The target is an SH3b domain-containing protein from Winogradskyella sp. J14-2.

Target sequence: MFNSLLAQQNDNQDCEFKPFEVYINDTDIYSNLRDAPNGDIVFKINNKLSDNSVLTVIGYKNGWFKVNEINGIYYNFTLSDVEVWIHQSIVDTAFTYSTDLLDKPKGKKVVTIPQETTGGFSILDMHCNWIKLKTKDGTGWVPSEKLCGSPVTTCP

Starting binder: NDKEKKHKSERRYAVMNQFAEALLEQFAALLEKNNGGDGPDDDDLVALAQQIIDVLELAAERYNSPKAQIKLKYLKRFLKENGDDFEDDDR

Predicted complex (target, then binder):
Amino acid sequence: MFNSLLAQQNDNQDCEFKPFEVYINDTDIYSNLRDAPNGDIVFKINNKLSDNSVLTVIGYKNGWFKVNEINGIYYNFTLSDVEVWIHQSIVDTAFTYSTDLLDKPKGKKVVTIPQETTGGFSILDMHCNWIKLKTKDGTGWVPSEKLCGSPVTTCP
Amino acid sequence: NDKEKKHKSERRYAVMNQFAEALLEQFAALLEKNNGGDGPDDDDLVALAQQIIDVLELAAERYNSPKAQIKLKYLKRFLKENGDDFEDDDR
């Protein structure tokens, strides 16, 4: 039977990045988009205009998110065949529903974040489709599919 | 070396061109809503227009485009008519 083939694979070999959404949370007037992780600035998001913008993350490297879409009132575009990166420290994410934080990917529950807790969760690290978050109730890992890129109630 | 610097510069301008094109498209859509009385504040449109000008001017040094120059003229006129009057006009 092929059940043993599924059991032989480890998490690194089955690792799949799944896109997720973030929003800008930066106290500076501008938030920088760069051409590589820690690369040259190619665009400065004006934070007067970014309050409603959601960014789609399609990659991660050493604290930097690769983004290919921005959806908002003023910034609304999809990028193709180019690389654009934003630092994890100036973006946050949120949940729509009550979500458990785990001590490691596929690990044990550390804390449950209640549904009434809104966004503003800092992103500390990422591995495959798992994201390490810091919240007021604790720190832990969650699948990226649980995230909503906007703290408003319109997230599905 | 000079070849590597040239390729990096071309990639950067390709990114900037995509931003400029997308922002211009969004600006045109927002301006049309604003003319219908249903759009954003003029101050926000001015801030967006200024960002597009900044991207286009940087790209124009590398990429000589008559279409970009025409778009720059329209945006600069928009800013003059609706925008920041930090220029001293005492008359």

Every binding outcome here is a prediction, drawn from computed structures of the complex rather than from measurement.

## Round 1

The first mutations are p.Ala22Ile/p.Leu23Phe/p.Gln51Leu. Binder Ala22 rests on target Phe77, and Leu23 on target Phe43 and Tyr75. Binder Gln51 touches Phe43 too, and hydrogen-bonds to the target's Tyr75 and Lys44 backbone.

The variant ranks lower, leaving the starting binder as the current lead. Ile22 and Phe23 keep their aromatic partners, but Leu51 touches only target Asn46. Its lost hydrogen bonds are a plausible cause, though not an isolated one.

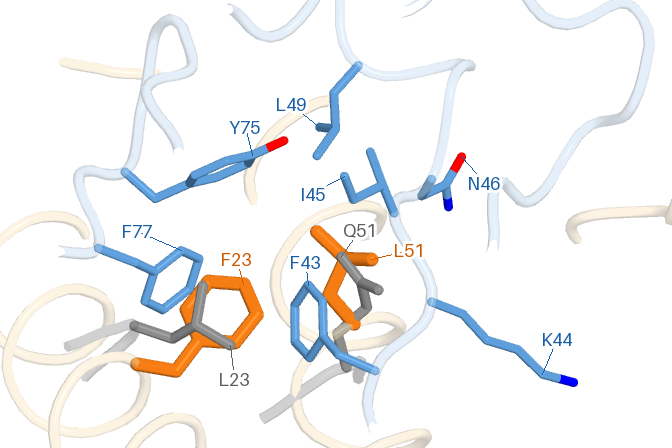
Binder p.Gln51Leu/p.Leu23Phe, with old side chains gray, new ones orange, and target residues including Phe43, Lys44 and Tyr75 blue. The close-ups each come from a single predicted structure, whose polar contacts are dashed; a bond that most other predictions lack is treated as absent in the text.

## Round 2

In helix 1, p.Gln18Ile replaces a glutamine that touches target Val82 and hydrogen-bonds to the target's Ser80 backbone.

The modelled interface improves, and this becomes the current lead. Ile18 gives up the hydrogen bond but stays against Val82, suggesting that nonpolar packing is worth more at this spot.

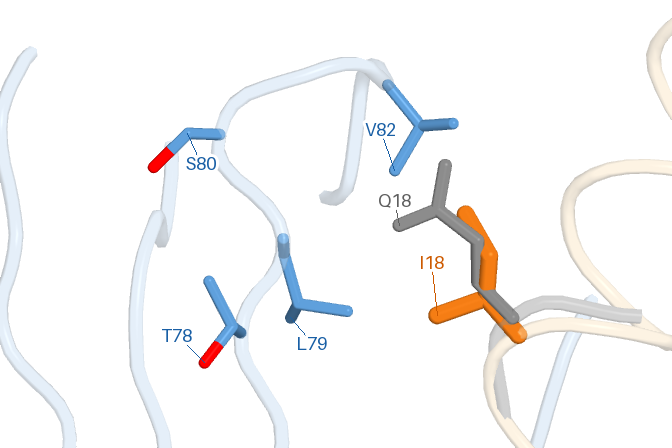
Binder p.Gln18Ile beside target Ser80 and Val82.

## Round 3

Next comes p.Asp43Glu/p.Val55Gln/p.Asp90Phe. In binder helix 2, Asp43 grazes target Lys48 and Val55 meets target Phe43; the loop residue Asp90 has no lasting partner.

The ranking is essentially unchanged, so the mutations are dropped. Gln55 adds a hydrogen bond to the target's Val42 backbone, and Phe90 reaches target Tyr30. Losses elsewhere, including binder Lys8's salt bridge to target Asp40, may cancel these gains.

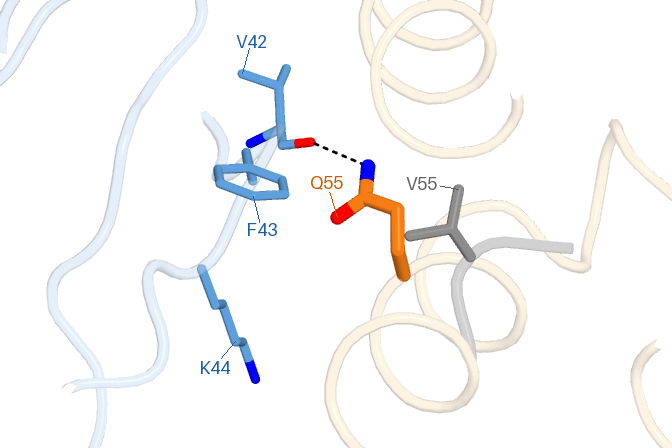
Binder p.Val55Gln with target Val42, Phe43 and Lys44.

## Round 4

The pair p.Leu23Phe/p.Ala47Glu enlarges two binder residues: Leu23, set among target Phe43, Tyr75 and Phe77, and Ala47, against target Lys48 and Leu49.

By the model, this variant is far less likely to bind. Phe23 keeps the same neighbours and Glu47 hydrogen-bonds to target Asn46, but binder Lys8 and Gln26 lose contacts. The added bulk may disturb how the helices sit, and either mutation could be responsible.

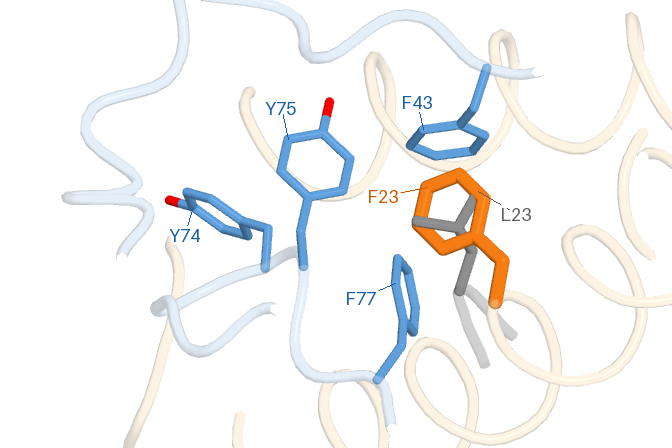
Binder p.Leu23Phe among target Phe43, Tyr74, Tyr75 and Phe77.

## Round 5

With p.Met16Ala/p.Asp88Pro/p.Asp90Phe, the changes fall on binder Met16, which brushes target Val42, and two C-terminal aspartates without stable target contacts.

The design ranks far below the current lead. Ala16 still brushes Val42 and the other two remain unengaged, while binder Lys8 and Gln26 lose polar interactions. Contacts at the mutated sites do not explain so large a drop.

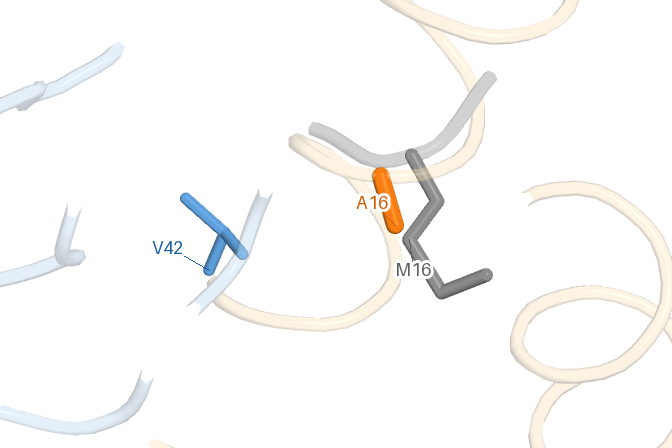
Binder p.Met16Ala near target Val42.

## Round 6

Both mutations in p.Ala47Val/p.Gln51Phe lie in helix 2. Ala47 touches target Lys48 and Leu49, while Gln51 hydrogen-bonds to the target's Tyr75 and Lys44 backbone.

The modelled interface deteriorates. Val47 retains only Leu49, and Phe51 spreads over target Phe43, Ile45, Asn46 and Tyr75. A phenyl ring cannot replace an amide's hydrogen bonds, and the wider packing may not compensate.

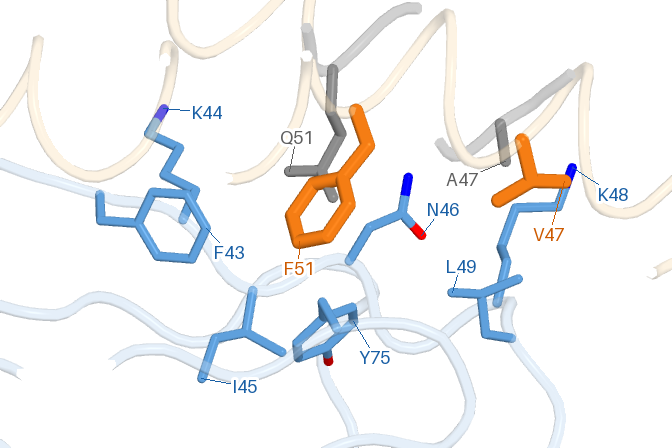
Binder p.Gln51Phe/p.Ala47Val with target Phe43, Asn46, Leu49 and Tyr75.

## Round 7

This round tests p.Arg12Val/p.Gln26Ala/p.Pro40Tyr. Binder Arg12 forms a salt bridge with target Asp40 and a hydrogen bond to the target's Ile41 backbone. Binder Gln26 and Pro40 both touch target Tyr74, and Gln26 also bonds to the target's Ile73 backbone.

The result ranks lower. Val12 touches only target Asp35, Ala26 scarcely reaches Tyr74, and Tyr40 has no consistent partner. Loosening the hold around Tyr74 is one reasonable explanation.

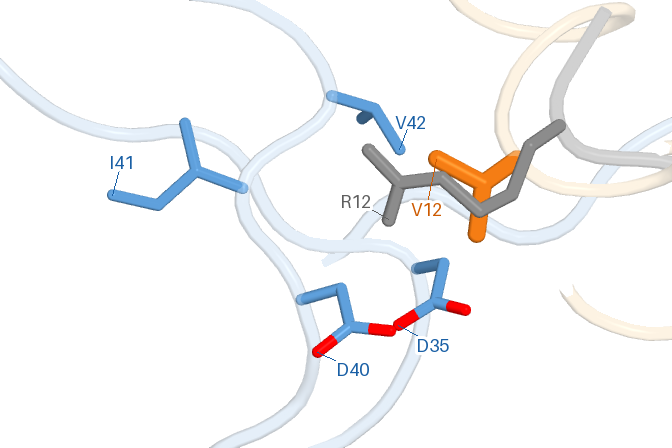
Binder p.Arg12Val with target Asp35, Asp40, Ile41 and Val42.

## Round 8

In p.Arg12Met/p.Lys73Ala/p.Asp90Phe, the arginine paired with target Asp40 changes again, along with binder Lys73 in helix 3 and Asp90, neither of which engages the target steadily.

The model finds this design more likely to bind, and all three mutations enter the current lead. Met12 lies against target Asp35 and Val42, while binder Lys8 gains a salt bridge to Asp35. Methionine's flexible, nonpolar chain may suit this edge, but it cannot take sole credit.

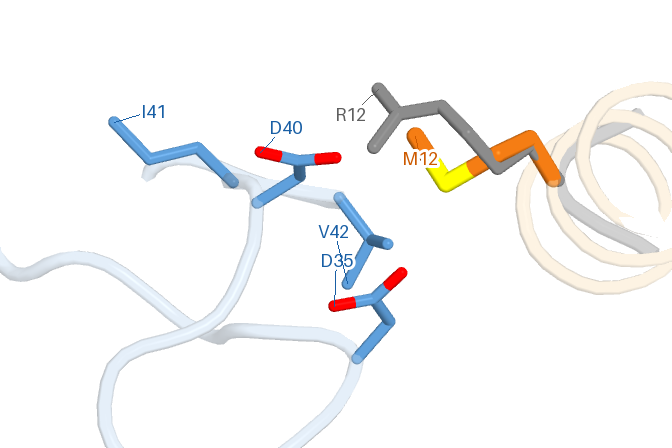
Binder p.Arg12Met with target Asp35, Asp40, Ile41 and Val42.

## Round 9

The mutations p.Lys8Arg/p.Gln51Ile alter two polar sites. Binder Lys8 pairs with target Asp35 and Asp40, and Gln51 still bonds to the target's Tyr75 and Lys44 backbone.

The modelled interface deteriorates sharply. Arg8 keeps the positive charge but holds neither aspartate, and Ile51 meets target Leu49 and Tyr75 without hydrogen bonding. Losing polar links on both helices at once probably contributes.

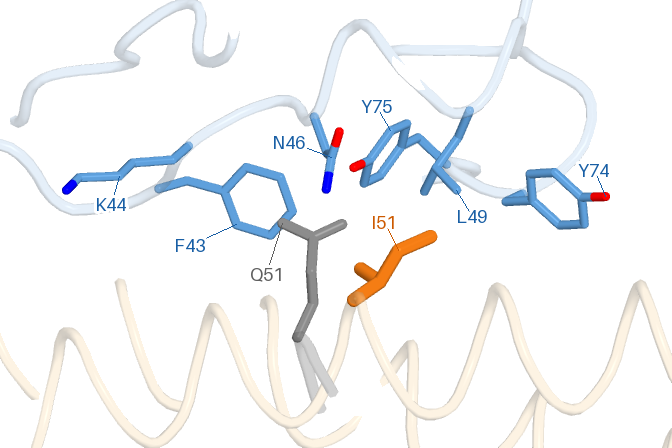
Binder p.Gln51Ile beside target Lys44, Leu49 and Tyr75.

## Round 10

Here the change is p.Met16Ala/p.Asp44Ser. Binder Met16 now lacks a steady partner. Binder Asp44 forms a salt bridge with target Lys48, touches target Leu49 and hydrogen-bonds to target Tyr74.

This pair ranks below the current lead. Ser44 preserves the Tyr74 bond but loses Lys48 and Leu49. That may matter, although Ala16, which makes no stable contact, also appeared in round 5 and could carry an indirect cost.

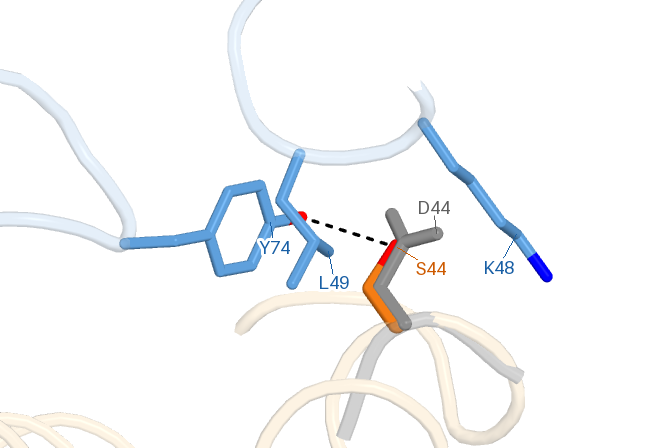
Binder p.Asp44Ser with target Lys48, Leu49 and Tyr74.

## Round 11

The pair p.Pro66Glu/p.Phe86Trp changes binder helices 3 and 4, at positions with no persistent target contact.

The variant ranks higher and becomes the current lead. Neither new residue engages the target, but binder Met16, Leu58 and Tyr63 now meet target Val42, Ile41 and Asp40, respectively. Meanwhile binder Met12 loosens and Lys8 releases target Asp35. An adjustment of the fold or pose is possible; direct contacts cannot explain the gain.

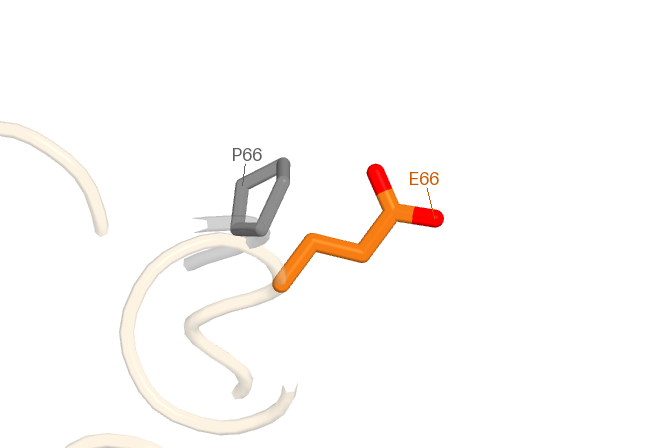
Binder p.Pro66Glu, with the old binder overlaid on the new pose and no target residue close enough to draw.

## Round 12

Next is p.Lys8Asn/p.Val15Tyr/p.Tyr63Ala. Binder Lys8 and Tyr63 both contact target Asp40, with Tyr63 also bonding to the target's Ile41 backbone. Binder Val15 sits on target Val42 and Val82.

Binding becomes less likely, by the model. Tyr15 reaches further and hydrogen-bonds to the target's Glu83 backbone, but Asn8 and Ala63 disengage. Those losses may outweigh the gain, or tyrosine may crowd binder Phe19, which loses target Val84.

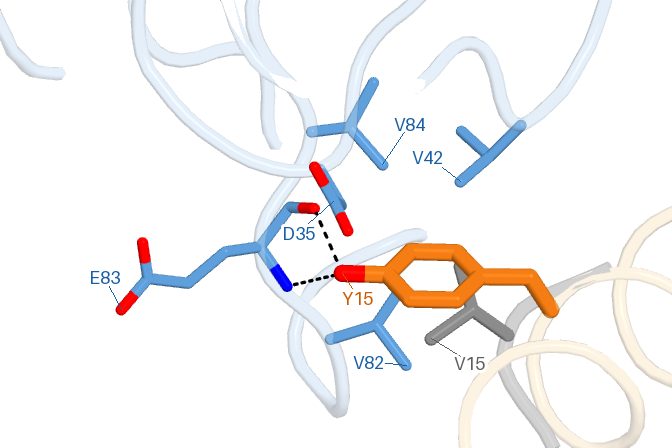
Binder p.Val15Tyr with target Asp35, Val42, Val82, Glu83 and Val84.

## Round 13

On its own, p.Asp44Ala shortens a residue that now touches target Leu49 and hydrogen-bonds to target Tyr74.

The ranking barely moves, and the current lead keeps Asp44. Ala44 still touches Tyr74 without the hydrogen bond, so the carboxylate appears dispensable in this background.

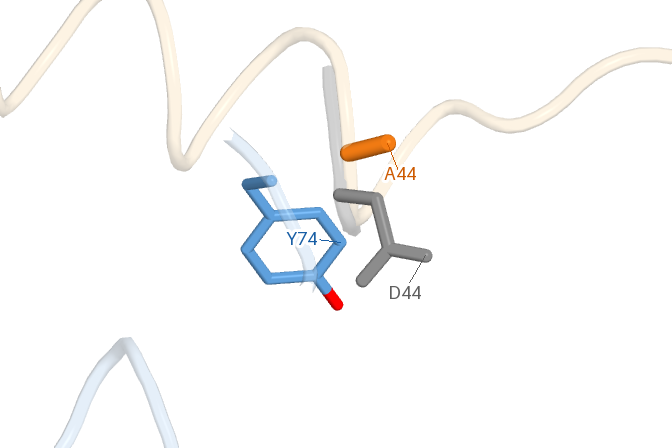
Binder p.Asp44Ala beside target Tyr74, with the old binder overlaid on the new pose.

## Round 14

The single mutation p.Gln51Tyr replaces the amide that touches target Asn46 and bonds to the target's Tyr75 and Lys44 backbone.

It ranks lower. Tyr51 hydrogen-bonds to the backbones of Lys44 and Asn46 but leaves Tyr75. Every replacement tried at binder position 51 loses the Tyr75 hydrogen bond, which suggests that this particular link matters.

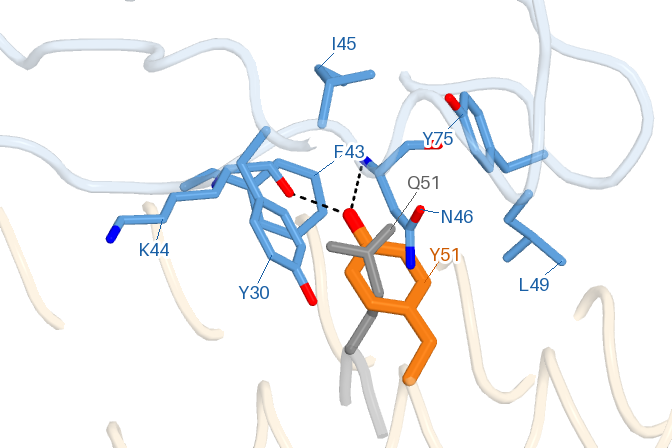
Binder p.Gln51Tyr among target Phe43, Lys44, Asn46, Leu49 and Tyr75.

## Round 15

In helix 1, p.Phe19Leu replaces a ring surrounded by target Leu33, Val42, Phe43, Phe77, Leu79 and Val84.

The model rates the variant much less likely to bind. Leu19 reaches only Phe43 and Phe77. Although hydrophobic, leucine is probably too small to fill this broad nonpolar site.

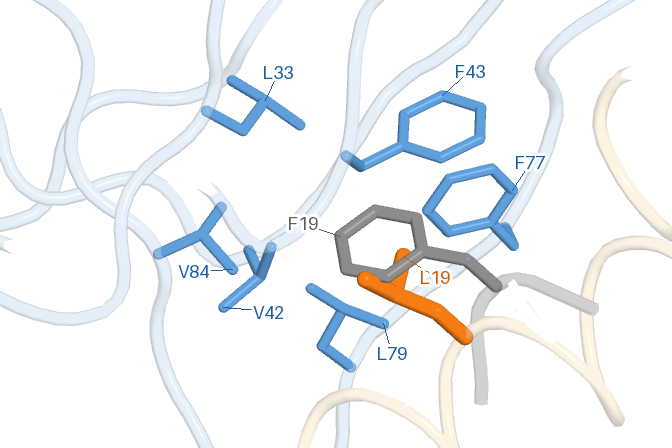
Binder p.Phe19Leu among target Leu33, Val42, Phe43, Phe77, Leu79 and Val84.

## Round 16

The combination p.Met12Glu/p.Asp44Met changes binder Met12, which skims the target around Asp35 and Asp40, and binder Asp44, the partner of target Leu49 and Tyr74.

The modelled interface deteriorates. Glu12 brings negative charge close to both target aspartates, while Met44 packs but loses the Tyr74 hydrogen bond. Since Ala44 tolerated that loss, charge repulsion is the likelier cause.

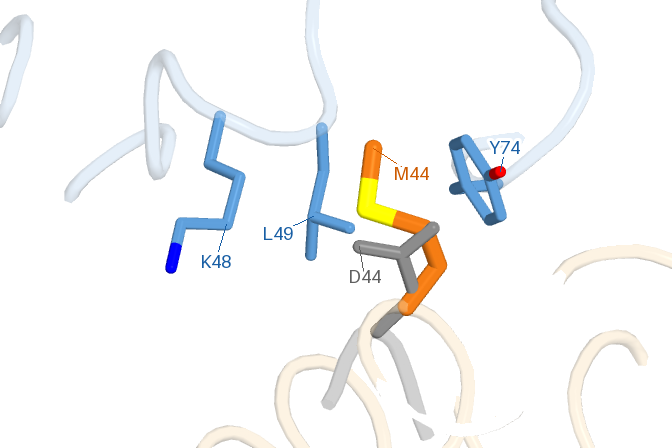
Binder p.Asp44Met with target Lys48, Leu49 and Tyr74.

## Round 17

With p.Phe19Met, a flexible chain replaces the ring lying among target Leu33, Val42, Phe43, Phe77, Leu79 and Val84.

The design ranks lower, though the drop is smaller than with leucine. Met19 likewise retains only Phe43 and Phe77. Flexibility may soften the loss, but apparently cannot substitute for a broad aromatic face.

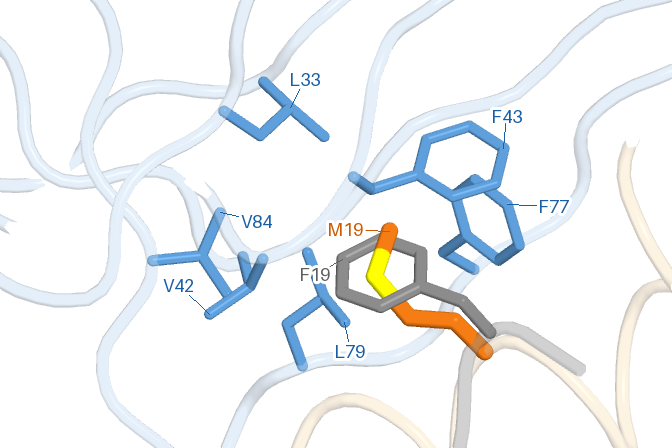
Binder p.Phe19Met among target Leu33, Val42, Phe43, Phe77, Leu79 and Val84.

## The final design and what the predictions favor

The best design is the lead from round 11, which ranks far above the start and has a confidently predicted interface. It carries p.Arg12Met/p.Gln18Ile/p.Pro66Glu/p.Lys73Ala/p.Phe86Trp/p.Asp90Phe.

Final binder: NDKEKKHKSERMYAVMNIFAEALLEQFAALLEKNNGGDGPDDDDLVALAQQIIDVLELAAERYNSEKAQIKLAYLKRFLKENGDDWEDDFR

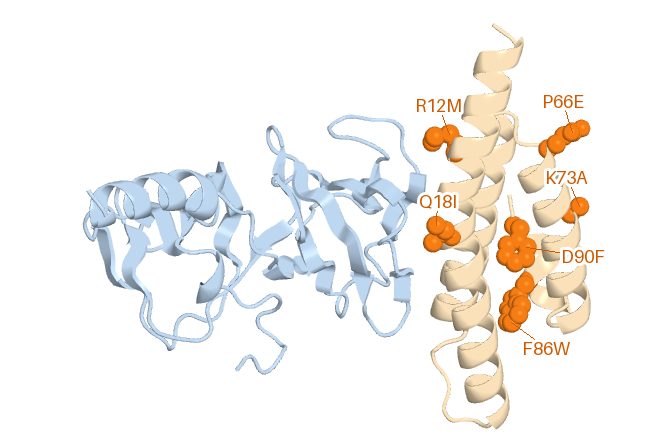
The final complex, with the target pale blue, the binder pale orange and side chains that differ from the start as orange spheres.

The predictions favor a nonpolar face on binder helix 1, centred on Phe19 in the target's hydrophobic patch. Binder Val15 and Ile18 cover target Val82, while binder Ala22 and Leu23 meet the aromatic cluster of target Phe43, Tyr75 and Phe77. Of the retained mutations, only p.Gln18Ile shows its benefit in isolation.

Around this core, the model prefers binder Gln51 bonded to target Tyr75, and binder Lys8 paired with target Asp40. Binder Gln26 and Pro40 beside target Tyr74, along with Met16, Tyr63 and the small Ala47, seem worth keeping, though they and Lys8 were changed only in combinations. Binder position 44 tolerates alanine.

The predictions argue against smaller aliphatic side chains at binder position 19 and against trading Gln51 for a hydrophobic or aromatic residue. More tentatively, they disfavor extra bulk at binder positions 23 and 47, and a negative charge at position 12, where it would face target Asp35 and Asp40.